# An antibody Fv against a Meloidogyne 3-hydroxyisobutyryl-CoA hydrolase

The binder covered a mostly helical surface of mitochondrial 3-hydroxyisobutyryl-CoA hydrolase from Meloidogyne, where lysines, arginines and glutamates bordered a hydrophobic patch. All structures and binding outcomes were computed, and none was measured.

Target sequence, possibly a single domain: MSPTSLKITFRQILLGKKLKFSEVFPIEFRLSQRFICDHDFHEGCRAILIDKDKNPKWQPSTLKEVSESKVEYYFSKFDEVEKELIV

Starting Fv: VH: QVQLQQSGAELAKPGASVNLSCKASGYTFTSNRMHWVKQRPGQGLEWIGYIFPYFGLISYNQQFKDKATLTADKSSSTAYMQLSRLTYEDSSVYYCAREFSDFDTDDLYIDVWGTGTTVTVSS VL: DVLMTQIPLSLPVSLGDQASISCRSSQNLVDEDLGNLLEWYLQKPGQSPKLLIYKASNRASGVPDRFSGSGSGTDFTLKISRVEAEDLGVYYCFQSVYIPYTFGSGTKLEIK

Predicted starting complex, target first:
């Protein structure tokens, strides 16, 4: 599992303790939309499904290299450009 | 100690906009919802909405959806409410109020209120 | 919208009296996970509201034990066993189960 996906998943579990039921779907939608656009989603598909080398090249390659601002981006509100792309 | 410092009184003309601020201290601003409440002179309390600052999630009372715009600045621990297209009916005291939540104990309630900002709309 | 009906609207008392304030909601206020999301606030003249009771019956920190809340579902009561001068003001019930969240119309506790 990619370092980015690991950090996002741990943050989601921690933050989920504070969410009201009505707030869960918007957050999960933000995560899914951003994850499918991430390098590591496409690299995982390449390594497992396409090239089948089972040797994904994650970017970043370590947990330390996943910035806090990248994690916060995943959970943040969509900006106007992102809203255009989703609809 | 949890404190909410609200901006000073506003005097505005009909049709104008005002921006109210609520600076939080003594707790983790980003992980607690901030509510806004209106009170007209001599009248009761009306819930306007809340913002959850970490996520930028906002919930509005539909009656205020076209009147109020809620935002938060995480770096300064400050919540904002902009009131637009002011009318005399917007003359009120506006409170910010913090929601405490602890889902380990199933506790959720508004516990700390700001001192309020008086908005007066006058020609 | 959930209508929160408070009775009485005005409650004149003598110091030392017991006071009782009723709040009735137009909808059942039990949240499946969190219980009765019904709060009581006191607003003293010229001040912000202050929390007294949360989840219908739990006293907030620093609230004297002469205040007690009870009730569930649609019918809730706030009682003050012996009214003191510092208890005068307007009492509001509040529900946070259904959006928009709504306050009761208020009950003014005042000296006879």
């Amino acid at each position: 599992m990619s370092p980015t996906s690991l950090k996002i998943t741990f943050r989601q579990i921690l933050l989920g303790k504070k969410l009201k039921f009505s707030e869960v779907f918007p957050i999960e939608f933000r995560l899914s939309q951003r994850f499918i656009c991430d390098h590591d989603f496409h690299e995982g598909c390449r390594a497992i499904l396409i090239d089948k080398d089972k040797n994904p090249k994650w970017q970043p390659s370590t947990l330390k290299e996943v910035s806090e601002s990248k994690v916060e981006y995943y959970f943040s509100k969509f900006d106007e450009v992102e809203k255009e792309l989703i609809v | 100690q949890v404190q909410l410092q609200q901006s000073g009184a506003e005097l505005a003309k009909p049709g104008a906009s005002v921006n109210l601020s609520c600076k939080a201290s003594g707790y983790t601003f980003t992980s607690n919802r901030m509510h806004w409440v209106k009170q007209r002179p001599g009248q009761g309390l009306e819930w306007i909405g809340y913002i959850f600052p970490y996520f930028g999630l906002i919930s509005y009372n539909q009656q205020f959806k076209d009147k109020a715009t809620l935002t938060a600045d995480k770096s300064s621990s400050t919540a904002y409410m902009q009131l637009s297209r002011l009318t005399y009916e917007d003359s009120s005291v506006y409170y910010c109020a913090r929601e405490f939540s602890d889902f380990d104990t199933d506790d959720l309630y508004i516990d700390v209120w700001g001192t309020g900002t008086t908005v007066t709309v006058s020609s | 919208d959930v209508l929160m009906t408070q009775i009485p609207l005005s409650l004149p008392v003598s110091l030392g009296d017991q006071a009782s304030i009723s709040c009735r909601s137009s909808q059942n206020l039990v949240d499946e996970d969190l219980g009765n999301l019904l709060e009581w606030y006191l607003q003293k003249p010229g001040q912000s509201p202050k929390l007294l009771i949360y989840k219908a019956s739990n006293r907030a920190s620093g609230v004297p034990d002469r205040f007690s809340g009870s009730g569930s579902g649609t019918d809730f009561t706030l009682k003050i066993s012996r009214v003191e001068a510092e208890d005068l003001g307007v009492y509001y019930c509040f529900q946070s189960v259904y959006i928009p969240y709504t306050f009761g119309s208020g009950t003014k506790l005042e000296i006879k």

Numbering is sequential along each chain, and binder residues are marked heavy-chain or light-chain. Each step was made on, and compared with, the best design so far.

## The heavy-chain loops around target Glu23

The first step put methionine in place of heavy-chain Phe52 and tyrosine in place of heavy-chain Leu57, both in CDR-H2. The phenylalanine had only grazed target Lys18, Leu19 and Glu23, while the leucine lay against target Glu23, Pro26 and Ile27. The calculation strongly disfavored the pair and found no reliable binding arrangement. Either the loss of a rigid ring or the added bulk may have disturbed the loop.

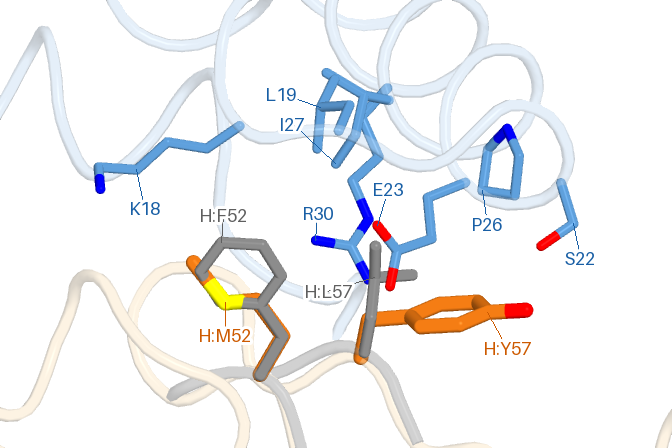
Heavy-chain Met52 and Tyr57, overlaid on the earlier pose near target Leu19, Glu23, Pro26 and Ile27, with old side chains gray, new ones orange and target residues blue. In every panel, a dashed line is a polar contact in that particular model; the text goes by what most predictions agree on, which may be fewer bonds.

Next came leucine in place of heavy-chain Tyr50, which hydrogen-bonded to target Glu23, and tyrosine in place of heavy-chain Phe103, which rested on target Lys17 from CDR-H3. This variant was disfavored. The new tyrosine spread along target Lys17 through Lys20, but the leucine made no lasting contact. Target Lys20 also lost its salt bridge to heavy-chain Glu99 and its contact with heavy-chain Leu108, and these losses probably outweighed the added packing.

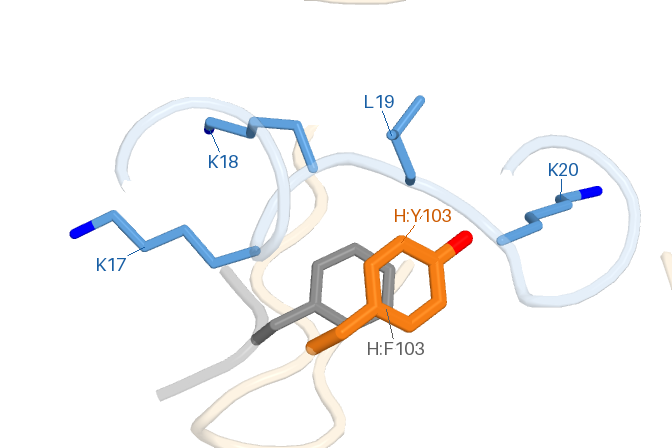
Tyrosine in place of heavy-chain Phe103, beside target Lys17, Lys18, Leu19 and Lys20.

Heavy-chain Arg33, in CDR-H1, formed a salt bridge with target Glu23, hydrogen-bonded to the backbone of target Lys18 and lay against target Lys20 despite their like charges. Lysine was tried in its place, along with threonine in place of heavy-chain Ile58, which brushed target Lys77. The calculation was indifferent. The lysine kept only the Glu23 bridge, the threonine had no stable contact, and heavy-chain Glu99 lost its bridge. New contacts from heavy-chain Phe52, Tyr54 and Ser101 may have compensated. The design stayed unchanged.

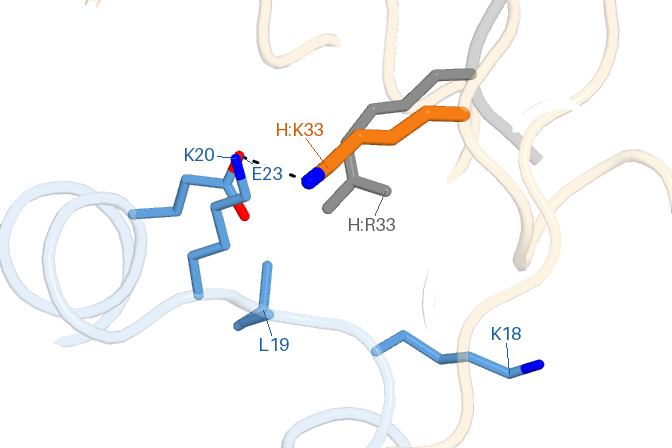
Lysine in place of heavy-chain Arg33, near target Lys18, Lys20 and Glu23.

## The lysine stretch from target Lys17 to Lys20

Tryptophan in place of heavy-chain Phe103, the neighbor of target Lys17, was paired with serine in place of light-chain Tyr101, which hydrogen-bonded to target Lys20 from CDR-L3. The variant was neither favored nor disfavored and was set aside. The tryptophan settled on target Lys18, and the serine did not engage the target, suggesting that neither original contact was indispensable.

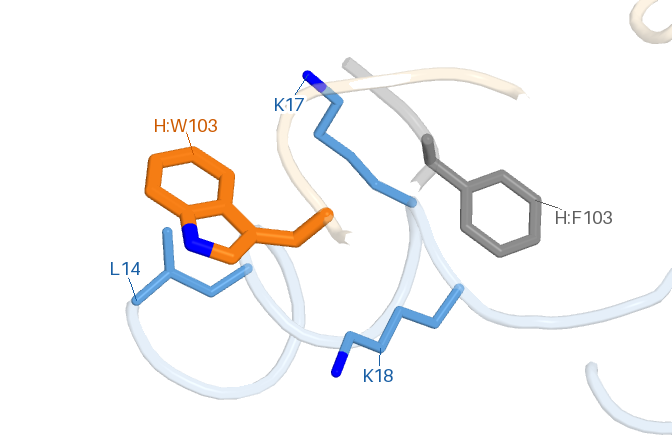
Tryptophan in place of heavy-chain Phe103, with the old binder overlaid on the new pose near target Leu14, Lys17 and Lys18.

The following step put isoleucine in place of heavy-chain Arg33 and valine in place of heavy-chain Tyr50, the polar partners of target Glu23. It was heavily disfavored, and the complex could not be modelled with confidence. Aliphatic side chains offer a carboxylate neither charge nor hydrogen bonds, so Glu23 was probably left unsatisfied.

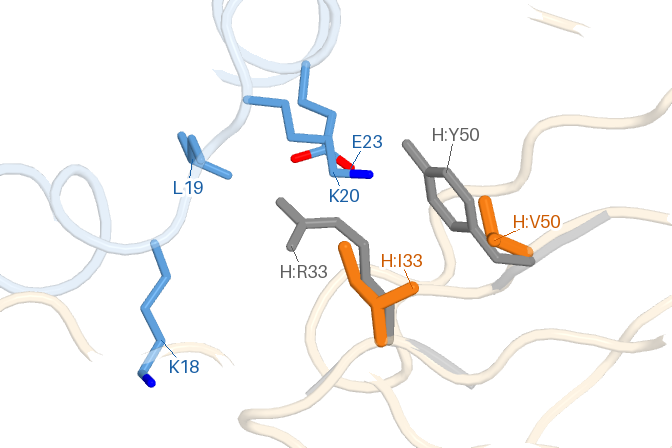
Heavy-chain Ile33 and Val50, overlaid on the earlier pose near target Lys18, Lys20 and Glu23.

Alanine in place of heavy-chain Phe103, on target Lys17, was then combined with glutamate in place of light-chain Tyr101, the hydrogen-bond partner of target Lys20. The calculation favored this pair, and both were carried forward. The alanine still touched Lys17, the glutamate formed a salt bridge with Lys20, and heavy-chain Tyr50 now leaned on Lys20 too. Charge pairing was a plausible source of the gain, although neither replacement was tested alone.

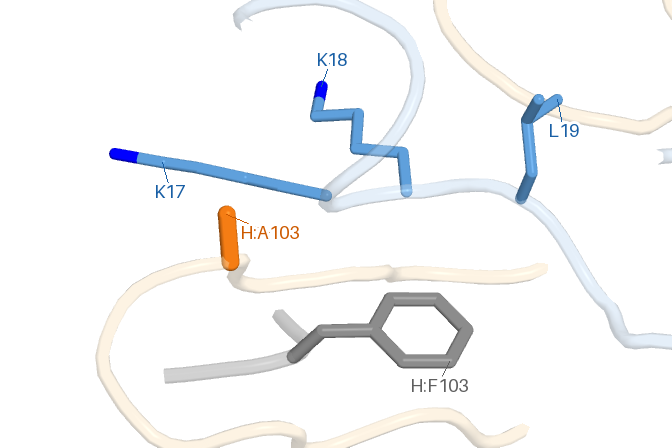
Alanine in place of heavy-chain Phe103, beside target Lys17, Lys18 and Leu19.

Another step put tyrosine in place of heavy-chain Arg33 and tryptophan in place of light-chain Glu101, which bridged to target Glu23 and Lys20, respectively. This was strongly disfavored, with no dependable model of the complex. Neutral rings could supply neither salt bridge, and their bulk may have added to the cost.

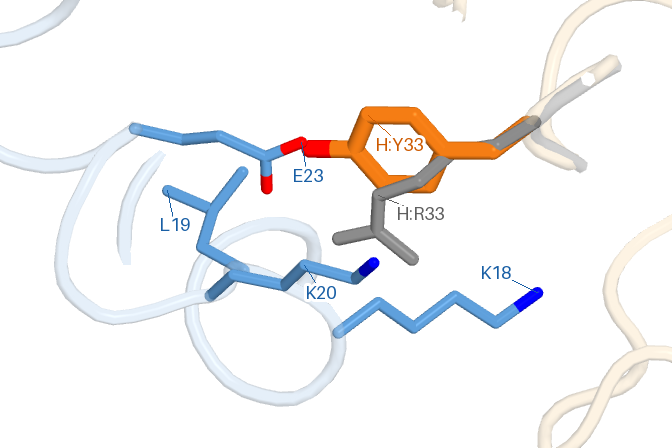
Tyrosine in place of heavy-chain Arg33, overlaid on the earlier pose near target Lys18, Lys20 and Glu23.

## The hydrophobic patch and the light-chain edge

Heavy-chain Phe55, in CDR-H2, covered target Leu15, Leu19, Ile27 and Phe75, and its backbone hydrogen-bonded to target Arg30. Threonine was put in its place, with phenylalanine in place of light-chain Leu34, a CDR-L1 residue without a regular target contact. The pair was favored and joined the best design so far. The threonine retained the Ile27 contact and the backbone bond, while heavy-chain Phe52 gained contact with target Leu15 and heavy-chain Leu57 with target Arg30. The new light-chain ring lay against target Lys18, whose long aliphatic stem suits an aromatic face. Either this contact or a closer fit of CDR-H2 could account for the gain.

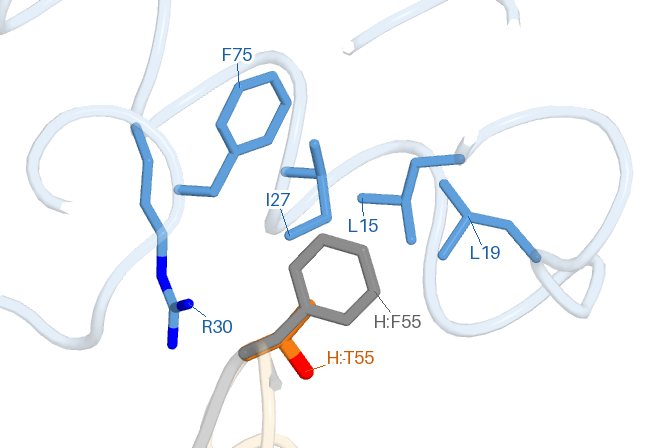
Threonine in place of heavy-chain Phe55, among target Leu15, Leu19, Ile27, Arg30 and Phe75.

Aspartate in place of heavy-chain Ser31, whose backbone hydrogen-bonded to target Lys18, accompanied isoleucine in place of heavy-chain Leu57, which spanned target Glu23, Pro26, Ile27 and Arg30. The calculation showed no preference, and neither was kept. The backbone bond survived, as expected of a main-chain interaction, while the isoleucine reached only Glu23 and Ile27.

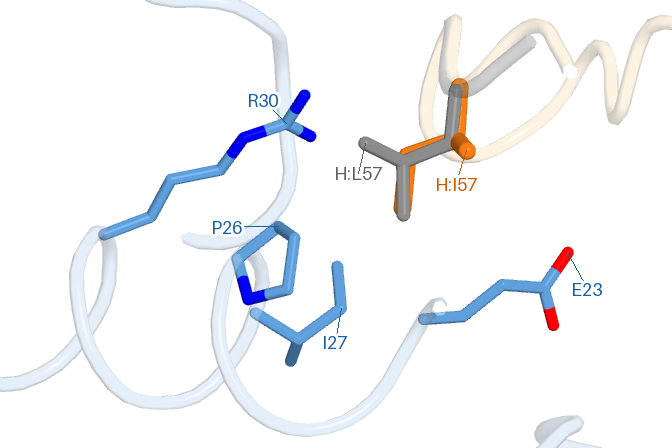
Isoleucine in place of heavy-chain Leu57, beside target Glu23, Pro26, Ile27 and Arg30.

Isoleucine in place of heavy-chain Leu57, on those same target residues, was also tried with leucine in place of light-chain Val30, which had no persistent contact. The result was essentially level, so the design stood. The new leucine did not engage the target, and the isoleucine again lost Pro26 and Arg30, which suggested that these contacts contributed little.

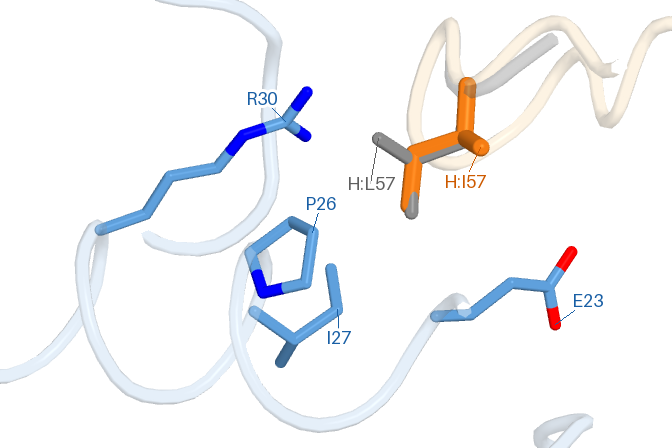
Isoleucine in place of heavy-chain Leu57 in this variant, with target Glu23, Pro26, Ile27 and Arg30.

The next step put isoleucine in place of heavy-chain Thr55, next to target Ile27 and Arg30, and aspartate in place of light-chain Glu101, which bridged to target Lys20. The calculation disfavored it by a wide margin. The isoleucine kept the threonine's contacts, but the shorter acid hardly reached Lys20. Heavy-chain Tyr50 also lost its contact with Lys20, and heavy-chain Tyr54 those with target Glu72 and Phe75. Because serine had been tolerated at light-chain position 101, this wider loosening may have mattered more than the missing bridge alone.

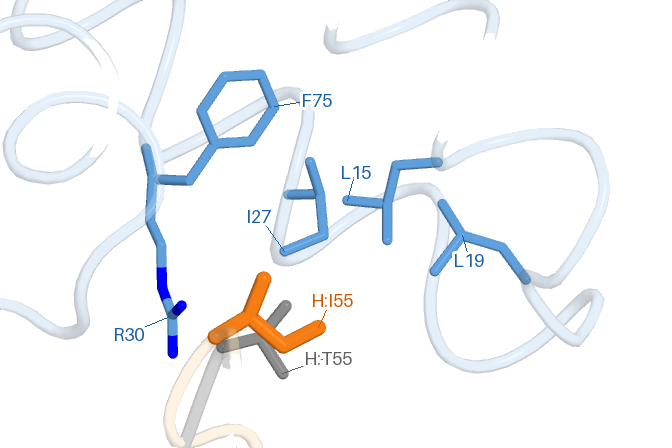
Isoleucine in place of heavy-chain Thr55, among target Leu15, Leu19, Ile27, Arg30 and Phe75.

## The polar cluster at target Lys18, Lys20 and Glu23

Tyrosine in place of heavy-chain Arg33, which contacted all of these target residues, was paired with valine in place of heavy-chain Leu108, a CDR-H3 residue lying on target Lys20. The variant was strongly disfavored and yielded no trustworthy pose. Loss of the positive charge facing target Glu23 was a likely cause, though the shorter valine may have contributed.

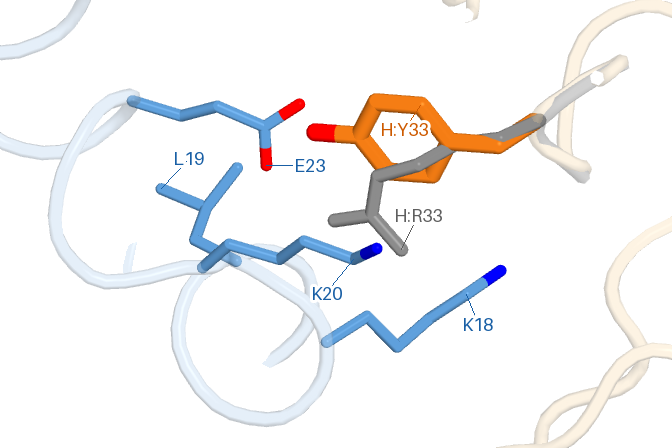
Tyrosine in place of heavy-chain Arg33, overlaid on the earlier pose beside target Lys18, Leu19, Lys20 and Glu23.

Aspartate in place of heavy-chain Ser31, backbone-bonded to target Lys18, was then combined with glutamate in place of heavy-chain Asp102, which skimmed the same lysine. The calculation favored the combination, and both were retained. Their contacts were unchanged and did not explain the gain. General attraction to the lysine-rich surface was possible, but the aspartate had brought no net benefit in its earlier pairing.

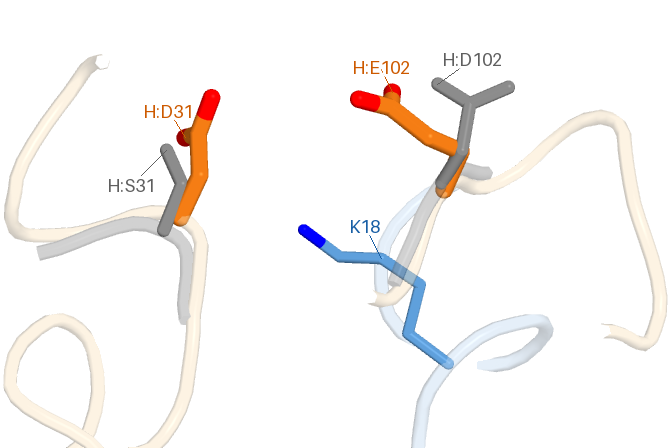
Aspartate in place of heavy-chain Ser31 and glutamate in place of heavy-chain Asp102, near target Lys18.

A further step put tyrosine in place of heavy-chain Arg33 and leucine in place of heavy-chain Tyr50, both of which touched target Lys20 and bonded to target Glu23. It was sharply disfavored. The binder adopted a different pose, with the tyrosine against target Leu14, Lys18 and Leu19 and hydrogen-bonded to the Leu14 backbone, and the leucine against Lys18. The polar contacts to Glu23 had apparently helped to fix the original orientation.

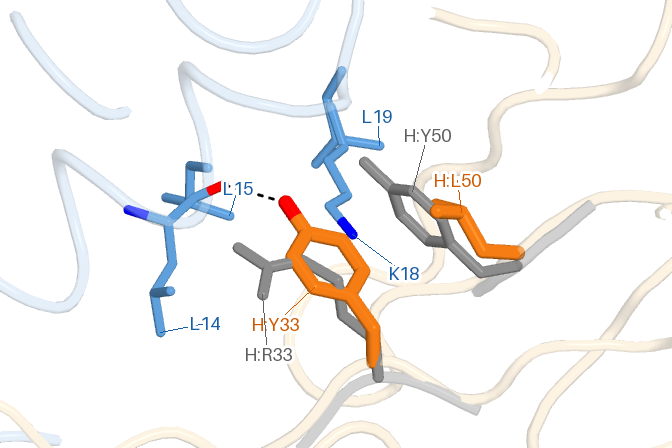
Heavy-chain Tyr33 and Leu50, with the old binder overlaid on the new pose near target Leu14, Leu15, Lys18 and Leu19.

Glutamate was tried in place of heavy-chain Tyr50, between target Lys20 and Glu23, together with tyrosine in place of heavy-chain Ala103, which touched target Leu14 and Lys17. The calculation disfavored this variant. The tyrosine reached the same residues as the alanine, and heavy-chain Phe52 gained contact with target Leu19. The glutamate bridged to Lys20 but sat close to Glu23, probably trading a hydrogen bond for repulsion.

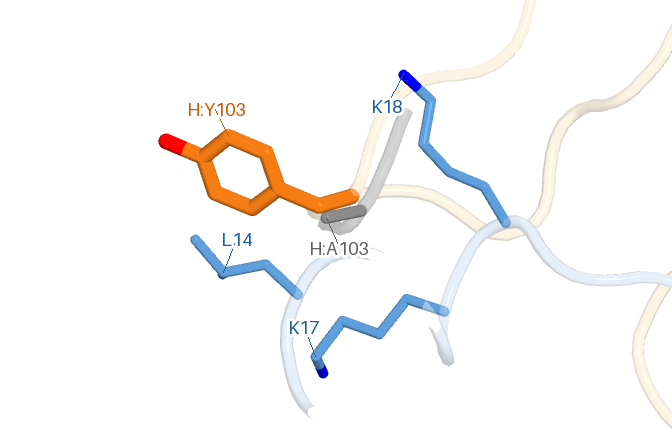
Tyrosine in place of heavy-chain Ala103, beside target Leu14, Lys17 and Lys18.

## The surface around target Leu15

Tryptophan in place of heavy-chain Phe52, which rested on target Leu15, came with aspartate in place of heavy-chain Ala103, beside target Leu14 and Lys17. The pair was disfavored. The tryptophan extended to target Lys18, Leu19 and Glu23, and the aspartate gave up Lys17 for a salt bridge with Lys18. Heavy-chain Tyr50, however, no longer lay against Glu23, so the larger ring may have crowded its neighbor.

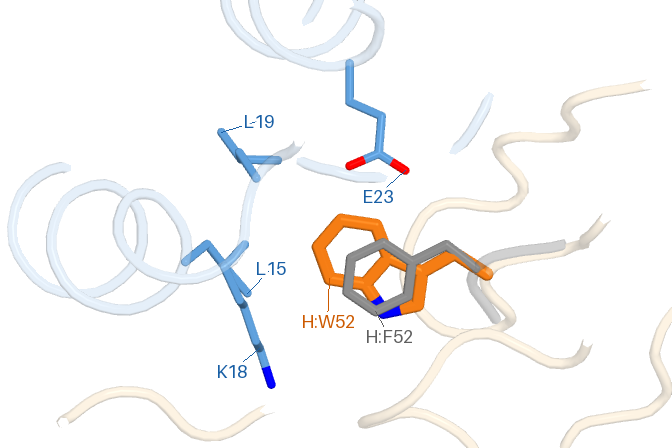
Tryptophan in place of heavy-chain Phe52, among target Leu15, Lys18, Leu19 and Glu23.

Heavy-chain Tyr54 hydrogen-bonded to target Arg11 and lay against target Leu15, Glu72 and Phe75. Phenylalanine was put in its place, with glutamine in place of heavy-chain Glu102, at the fringe of target Lys18. The calculation found little difference, and neither was adopted. The phenylalanine lost the hydrogen bond and the Glu72 contact but packed against Arg11, Leu15 and Phe75, while the glutamine stayed peripheral. Neither the hydroxyl nor that negative charge appeared essential.

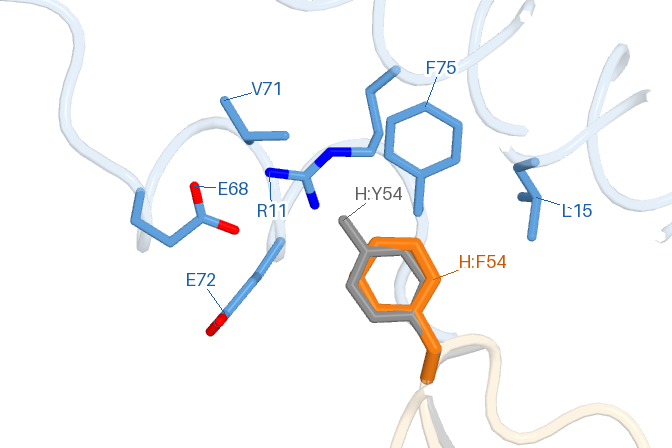
Phenylalanine in place of heavy-chain Tyr54, near target Arg11, Leu15, Glu72 and Phe75.

## The interface as a whole

The best design overall carried heavy-chain Asp31, Thr55, Glu102 and Ala103, and light-chain Phe34 and Glu101. The calculation strongly favored it over the start and modelled its interface with confidence.

Its sequence: VH: QVQLQQSGAELAKPGASVNLSCKASGYTFTDNRMHWVKQRPGQGLEWIGYIFPYTGLISYNQQFKDKATLTADKSSSTAYMQLSRLTYEDSSVYYCAREFSEADTDDLYIDVWGTGTTVTVSS VL: DVLMTQIPLSLPVSLGDQASISCRSSQNLVDEDFGNLLEWYLQKPGQSPKLLIYKASNRASGVPDRFSGSGSGTDFTLKISRVEAEDLGVYYCFQSVYIPETFGSGTKLEIK

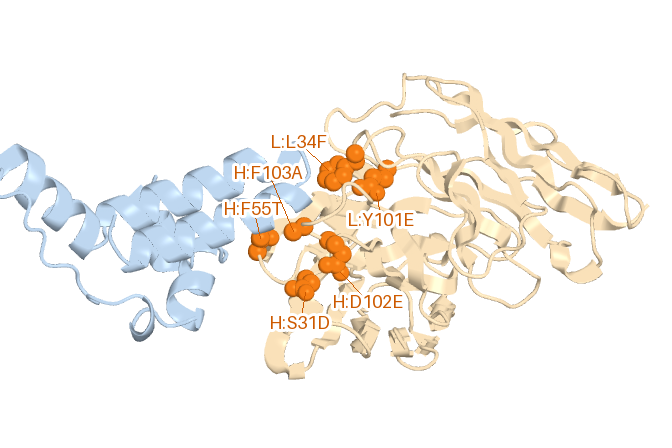
The whole final complex, with the target pale blue, the binder pale orange and side chains that differ from the start as orange spheres.

The predictions favored a polar core built around target Glu23 and Lys20. Glu23 was best served by a positive charge at heavy-chain position 33, either arginine or lysine, and by tyrosine at heavy-chain position 50. Lys20 was best met by heavy-chain Glu99 and light-chain Glu101, with heavy-chain Leu108 alongside.

Around that core, the predictions favored aromatic rings at heavy-chain positions 52 and 54 over target Leu15, and leucine or isoleucine at heavy-chain position 57 over target Ile27. Small side chains sufficed at heavy-chain positions 55 and 103. Light-chain Phe34 and heavy-chain Asp31 and Glu102 flanked target Lys18 in the favored design, although their individual contributions were unresolved.

The changes to avoid, each seen only in paired replacements, were a neutral residue at heavy-chain position 33, an aliphatic or acidic one at heavy-chain position 50, methionine or tryptophan at heavy-chain position 52, and an acid too short to reach target Lys20 from light-chain position 101.